# Variants of a minibinder against a bacterial PF13274 family protein

The target is a bacterial protein of the PF13274 family.

Target sequence: MYRVLDVCRFVINYSNEKDYGVSNLKLQKLLYFIQVYFLVKGKKPCFIEKIEAWDFGPVVPVAYHEFKQYGSTDIPPVNKFRYVDEEATWDSIVHEYDDNHIDDDDKKLIKLVVDKLSGYSATDLVKITHLQAPWKNAYVPYKNNDITIEAMRSYFNEE

Starting binder sequence: SEDAEVEAAHEMPGDGQAEAAGNPAYRRVLRKLRRRMRPGTPSYERLRRKNRRVPRLLFYDDDR

All structures and effects described here come from comparing computed models of the complex, and none has been measured.

## The binder's first loop and helix 4

Candidate 1 makes the replacement Gln17Thr in the loop after binder helix 1. In the starting design, Gln17 rests against target Trp54 and hydrogen-bonds to Asn144 and the backbone of Asp55. The replacement is predicted to be neutral and is not kept. Thr17 only grazes target Tyr142, which suggests that the glutamine's bonds bring little net benefit, as often happens when water can serve as an alternative partner.

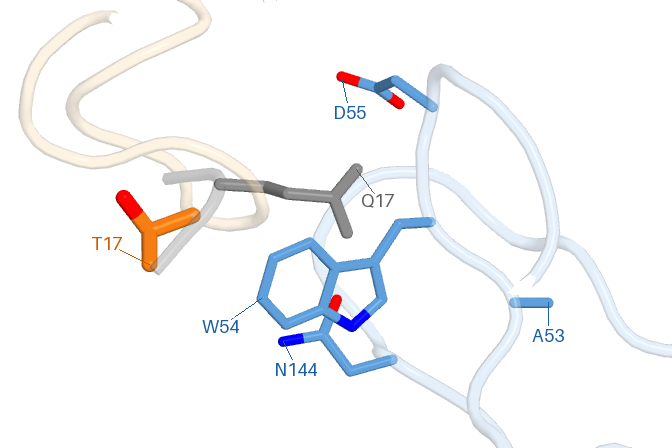
Gln17Thr beside target Trp54, Asp55 and Asn144, with the old side chain in gray, the new one in orange and target residues in blue. Each close-up shows one of several predicted models, with close polar atoms joined by dashes; the discussion ignores those that don't recur across predictions.

Candidate 2 combines Arg34Leu in helix 3 with Leu47Met and Asn51Trp in helix 4. Arg34 hydrogen-bonds to target Tyr139, Leu47 lies against target Lys127, Ile128 and Leu131, and Asn51 touches target Leu131 and bonds to Gln132. Predicted affinity decreases sharply, so the starting design stays. The variant cannot be placed reliably on the target, leaving its contacts unknown. Lost hydrogen bonds or crowding by the tryptophan could be responsible, but no single replacement can be blamed.

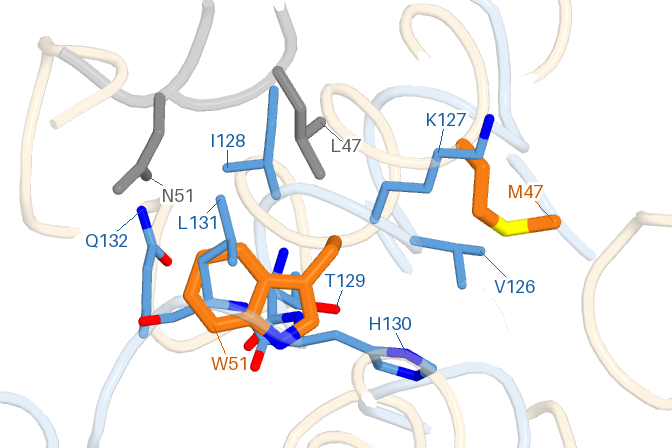
Leu47Met and Asn51Trp, overlaid on the earlier design's pose, near target Lys127, Ile128, Leu131 and Gln132.

Candidate 3 carries Phe59Met at the end of helix 4, where the ring contacts target Val36, Tyr37, Val40, Lys41 and Phe156. Predicted affinity is about unchanged, and Phe59 stays. Met59 makes only light contact with target Val40 and Phe156, so the ring seems to contribute less than its many neighbors would suggest.

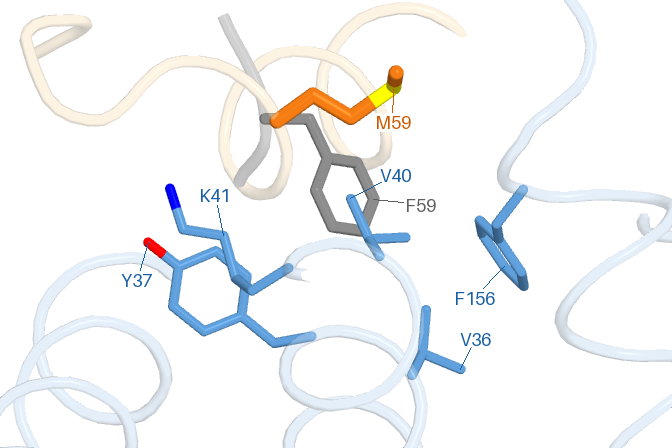
Phe59Met among target Val36, Tyr37, Val40, Lys41 and Phe156.

Candidate 4 groups Glu2Asp in helix 1, Asp15Leu in the first loop and Phe59Leu. Glu2 touches target Thr123 and forms a salt bridge with Lys127, Asp15 brushes target His65, and Phe59 occupies the patch just described. The set is predicted to be neutral and is dropped. Asp2 and Leu15 find no stable partners, while Leu59 meets target Val40 and Glu159. Binder Glu11 gains a salt bridge to target Lys68, which may help offset the losses.

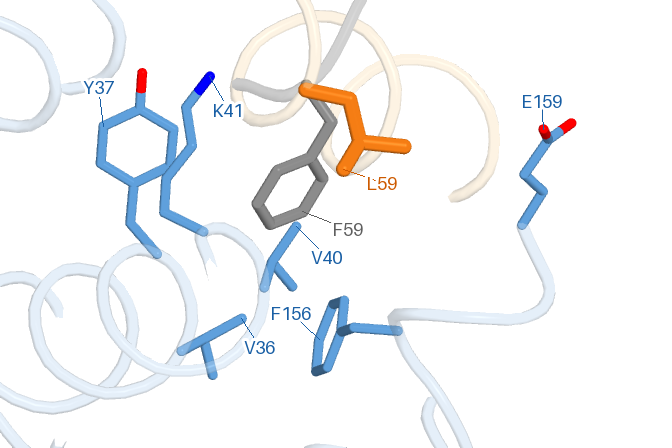
Phe59Leu with target Tyr37, Val40, Phe156 and Glu159.

## Helix 1 and the adjoining loop

Candidate 5 introduces His10Phe in helix 1. The histidine sits against target Leu25 and Tyr64 and makes a backbone hydrogen bond to the latter. Predicted affinity increases, making this the best design so far. Phe10 keeps those contacts and also reaches target Asn24, Gln28, Phe56 and Val59, while binder Glu11 gains a salt bridge and a backbone bond to target Lys68. A slightly larger, nonpolar ring probably fills this largely hydrophobic pocket better than the polar imidazole does.

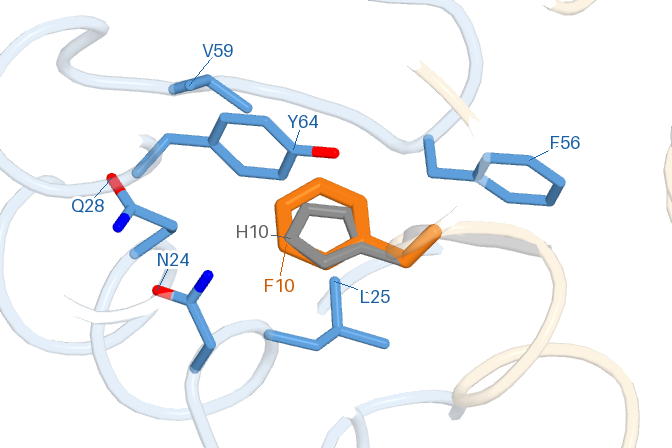
His10Phe surrounded by target Asn24, Leu25, Gln28, Phe56, Val59 and Tyr64.

Candidate 6 applies Gln17Thr to the Phe10 design, in which Gln17 lies along target Trp54 and Asp55 and bonds to Asn144 and the Asp55 backbone. The predicted effect is again neutral, and Gln17 remains. Thr17 retains only the contact with target Trp54, further evidence that these hydrogen bonds are dispensable.

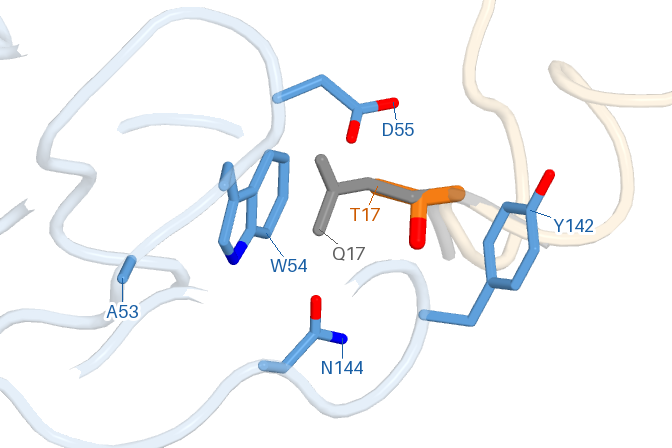
Gln17Thr near target Trp54, Asp55, Tyr142 and Asn144.

Candidate 7 has Glu11Ala in helix 1. Glu11 hydrogen-bonds to target Asn24, touches Gly71, and holds Lys68 through a salt bridge and a backbone bond. Predicted affinity holds level, so the replacement is left out. Ala11 nestles against target Gly71 and Ser72, and binder Asp15 takes over the pairing with target Lys68. One acidic residue may simply be standing in for another.

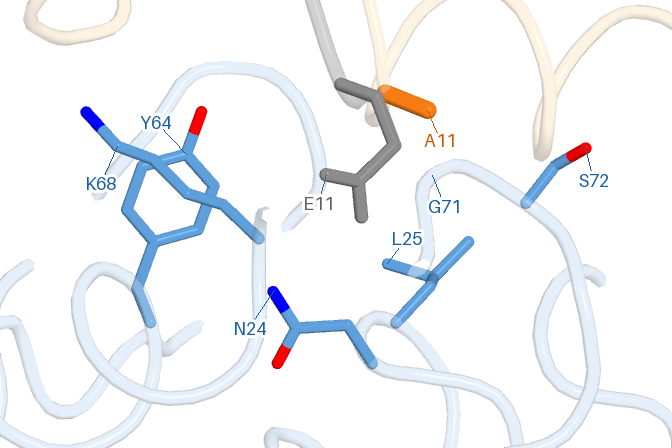
Glu11Ala with target Asn24, Lys68, Gly71 and Ser72.

## Helix 4 and the peripheral loops

Candidate 8 makes Pro55Leu in helix 4, where the proline scarcely reaches target Phe156. The replacement is predicted to be beneficial and joins Phe10 in the best design so far. Leu55 settles against target Phe156, although binder Phe59 no longer leans on target Lys41. The gain plausibly reflects both better nonpolar contact and a more regular helix, since leucine supplies the backbone NH that proline lacks.

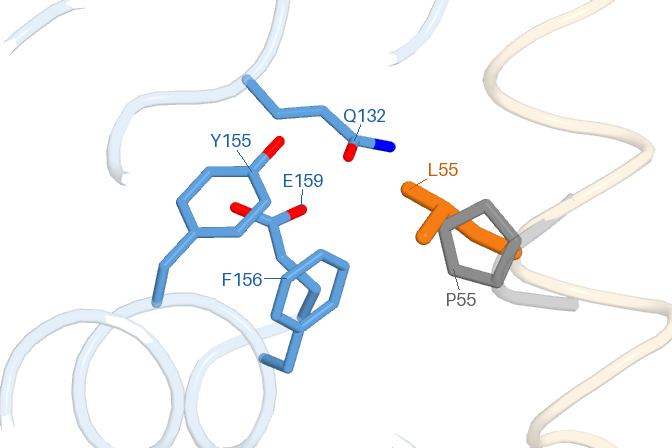
Pro55Leu beside target Gln132, Tyr155, Phe156 and Glu159.

Candidate 9 changes the neighboring position with Val54Trp. The valine contacts target Leu117, Tyr120 and Ile128. Predicted affinity decreases, and Val54 is retained. Trp54 touches the same target residues and adds Phe33, so the contacts alone do not explain the decline. The bulky indole may fit with strain in a space suited to a compact side chain.

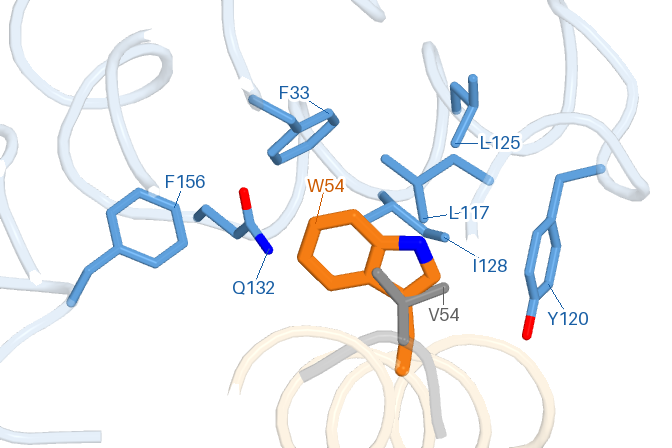
Val54Trp among target Phe33, Leu117, Tyr120 and Ile128.

Candidate 10 places Asp15Val in the first loop, where the aspartate has only a glancing contact with target His65. This is predicted to be neutral and is not adopted. Val15 likewise just skims that histidine, so in this setting neither side chain appears to do much at the interface.

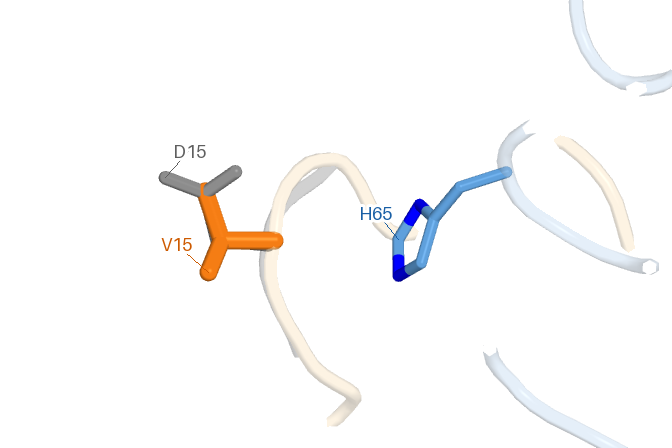
Asp15Val next to target His65.

Candidate 11 carries Asp61Ser in the binder's tail, at a residue that lightly touches target Lys116. Predicted affinity stays about the same, and Asp61 is kept. Ser61 hydrogen-bonds to the lysine, but a bond from a presumably mobile tail may be worth no more than the charge attraction it replaces.

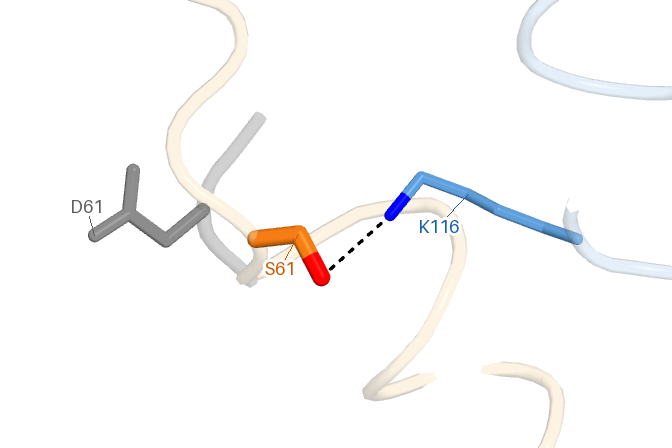
Asp61Ser next to target Lys116.

Candidate 12 introduces Leu57Glu in helix 4. Leu57 rests on target Lys116 and forms a backbone hydrogen bond with it. The predicted effect is neutral, leaving the best design so far unchanged. Glu57 hydrogen-bonds to target Tyr120 instead of pairing with the lysine, apparently an even exchange.

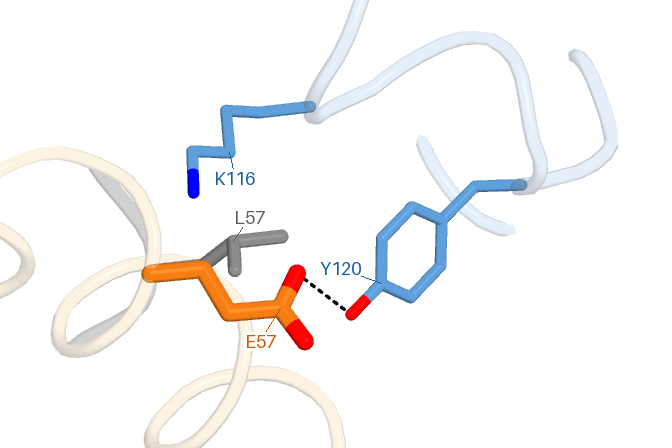
Leu57Glu with target Lys116 and Tyr120.

Candidate 13 has Leu47Thr earlier in helix 4, where the leucine faces target Lys127, Ile128 and Leu131. Predicted affinity increases, and Thr47 is carried forward with Phe10 and Leu55. The threonine keeps the same partners, and binder Ser43 gains a hydrogen bond to target Lys127. Binder Met37 and Asn51 lose contact with target His130 and Leu131, respectively. A smaller, partly polar side chain may let the helix seat more favorably around the lysine.

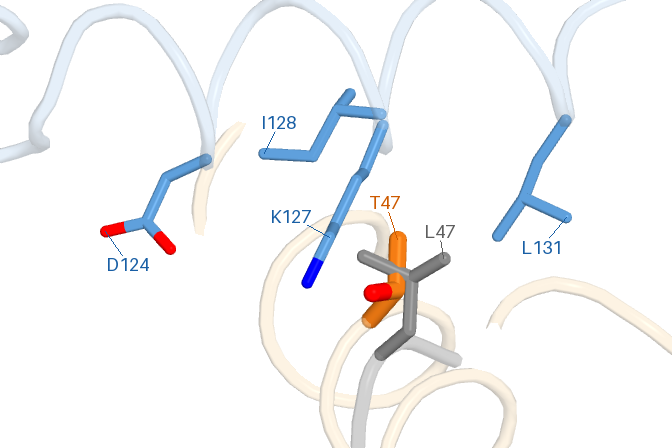
Leu47Thr facing target Asp124, Lys127, Ile128 and Leu131.

## Around the target loop from Trp54 to Phe56

Candidate 14 combines Ala21Ile in helix 2, Leu33Arg in helix 3 and Arg53Lys in helix 4. Ala21 contacts target Tyr142, Leu33 lies against target Phe56 and Lys127, and Arg53 grazes target Tyr120. The combination is predicted to be deleterious and is discarded. Ile21 and Lys53 keep their predecessors' contacts, but Arg33 puts a positive charge beside target Lys127, and both it and binder Phe10 lose target Phe56. Repulsion and lost nonpolar contact make position 33 the likeliest cause, though it is not tested alone.

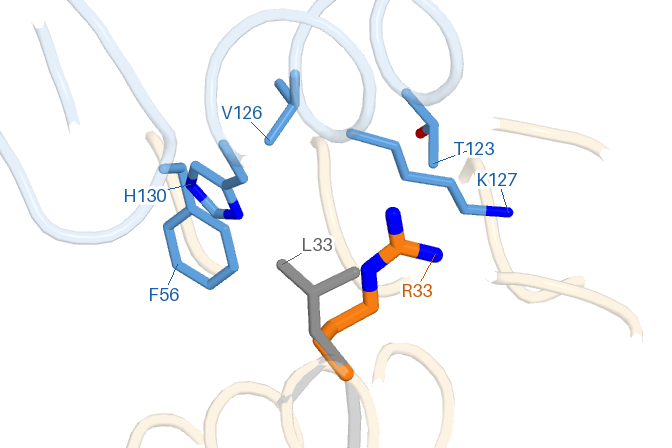
Leu33Arg near target Phe56, Thr123, Lys127 and His130.

Candidate 15 brings together Phe10Tyr, Ala21Gln and Leu33Glu. Phe10 fills the pocket by target Leu25 and Tyr64, Ala21 touches target Tyr142, and Leu33 spans target Phe56 and Lys127. Predicted affinity decreases, and none of these is kept. Tyr10 stays in the pocket but loses target Asn24, Gln21 adds a bond to target Asp55, and Glu33 touches target Phe56 without pairing with Lys127. Binder Glu11 loses its bonds to target Asn24 and Lys68, while new hydrogen bonds appear elsewhere. Burying polar groups at positions 10 and 33 may cost more than those bonds return, but the effects cannot be separated.

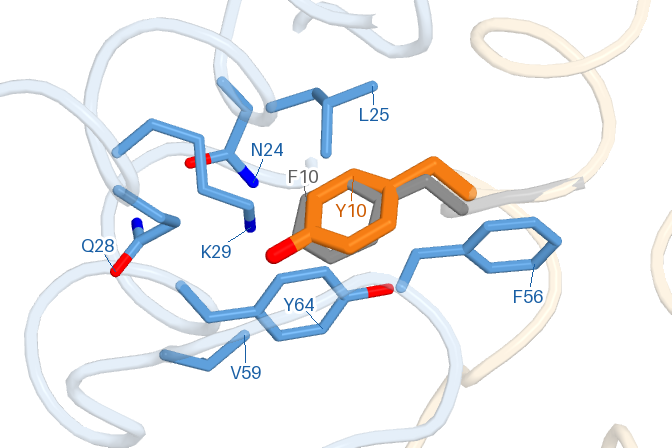
Phe10Tyr among target Asn24, Leu25, Gln28, Phe56, Val59 and Tyr64.

Candidate 16 joins Asp15Val and Gln17Thr in the first loop with Glu45Arg in helix 4. Asp15 brushes target His65, Gln17 engages target Trp54, Asp55 and Asn144, and Glu45 has no lasting target contact. The set is predicted to be beneficial, and all of it enters the best design so far. Val15 now lies on target Trp54, Thr17 skims target Tyr142, and Arg45 still lacks a steady partner. Binder Gly16 gains a backbone bond to target Asn144, and binder Ala18 meets target Tyr142, while binder Pro13 gives up backbone bonds to target Tyr64 and Lys68.

Each loop replacement is neutral alone in earlier designs, so they may cooperate, with the shorter Thr17 making room for Val15 at the tryptophan. A contribution from Arg45, or from replacements adopted in between, cannot be excluded.

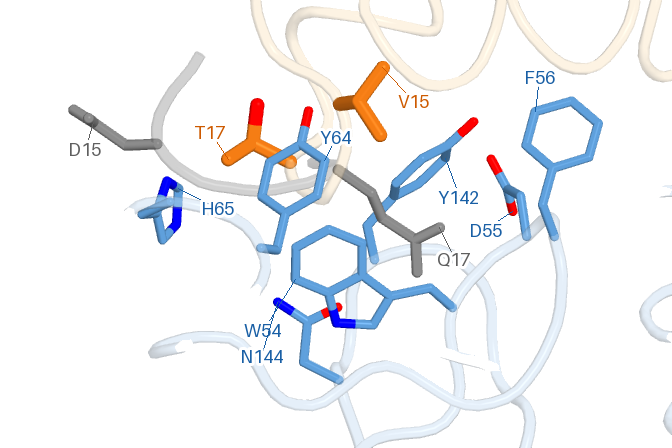
Gln17Thr and Asp15Val with target Trp54, Asp55, His65, Tyr142 and Asn144.

## The start of helix 1

Candidate 17 makes Glu7Leu, at a residue that hydrogen-bonds to target Ser23 and touches Leu25. Predicted affinity is essentially unchanged, and Glu7 stays. Leu7 gives up the bond but keeps target Leu25, suggesting that nonpolar contact is sufficient here.

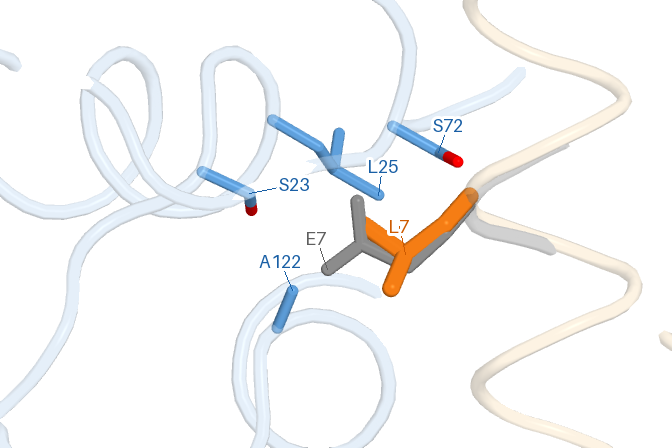
Glu7Leu near target Ser23, Leu25, Ser72 and Ala122.

Candidate 18 groups Val6Thr in helix 1, Leu55Met in helix 4 and Arg64His at the C terminus. Val6 contacts target Phe56, Leu55 contacts target Phe156, and Arg64 just reaches target Leu112. Together they are predicted to be neutral and are not carried forward. Thr6 and Met55 keep their aromatic partners, while His64 has no stable contact. Similar side-chain sizes at positions 6 and 55 probably preserve the fit.

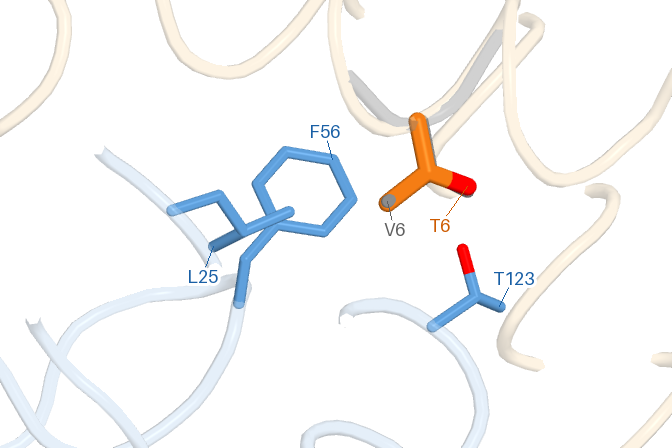
Val6Thr beside target Leu25, Phe56 and Thr123.

Candidate 19 carries Asp3Ser in helix 1, where the aspartate hydrogen-bonds to target Ser121 and Thr123. The predicted effect is neutral, and Asp3 remains. Ser3 only grazes those residues, while binder Val6 gains contact with target Thr123 and binder Asp62 bonds to target Tyr37. The lost bonds seem either minor or compensated.

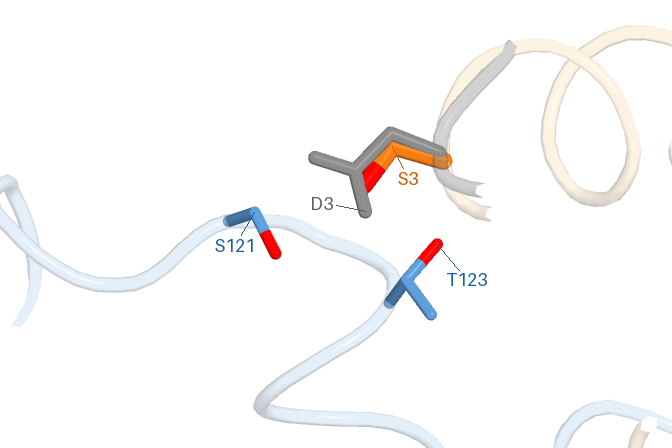
Asp3Ser with target Ser121 and Thr123.

## The interface as a whole

The best design overall is candidate 16, which differs from the start by His10Phe, Asp15Val, Gln17Thr, Glu45Arg, Leu47Thr and Pro55Leu. Its predicted affinity is far higher than the starting design's, and its interface is modelled with confidence.

Final binder sequence: SEDAEVEAAFEMPGVGTAEAAGNPAYRRVLRKLRRRMRPGTPSYRRTRRKNRRVLRLLFYDDDR

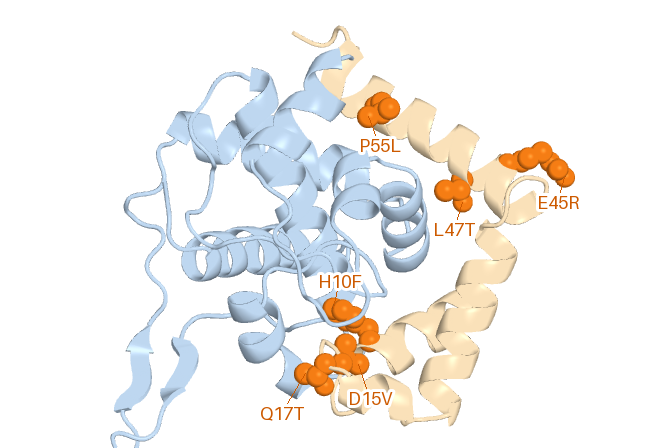
The final complex, with the target in pale blue, the binder in pale orange and side chains that differ from the start as orange spheres.

The predictions favor a binder that covers the target's nonpolar patches with side chains of matching size. At binder position 10, phenylalanine suits the pocket lined by target Leu25, Phe56, Val59 and Tyr64. Binder Val6, Ala9, Tyr26, Val29, Leu30 and Leu33 complete the cover over target Phe56. Along helix 4, the preferred residues are a small threonine at 47 facing target Lys127, a compact valine at 54, and a helix-compatible hydrophobic residue such as leucine at 55 against target Phe156. In the first loop, Val15 on target Trp54 is favored when accompanied by binder Thr17 and Arg45.

Polar contacts from binder positions 3, 7, 11 and 17 can each be given up with little predicted change, and positions 57, 59 and 61 tolerate the replacements tried. The predictions disfavor tryptophan at 54 and proline at 55. With less certainty, because the evidence comes from grouped replacements, they also argue against either charge at 33, tyrosine at 10, and tryptophan at 51 combined with Arg34Leu and Leu47Met.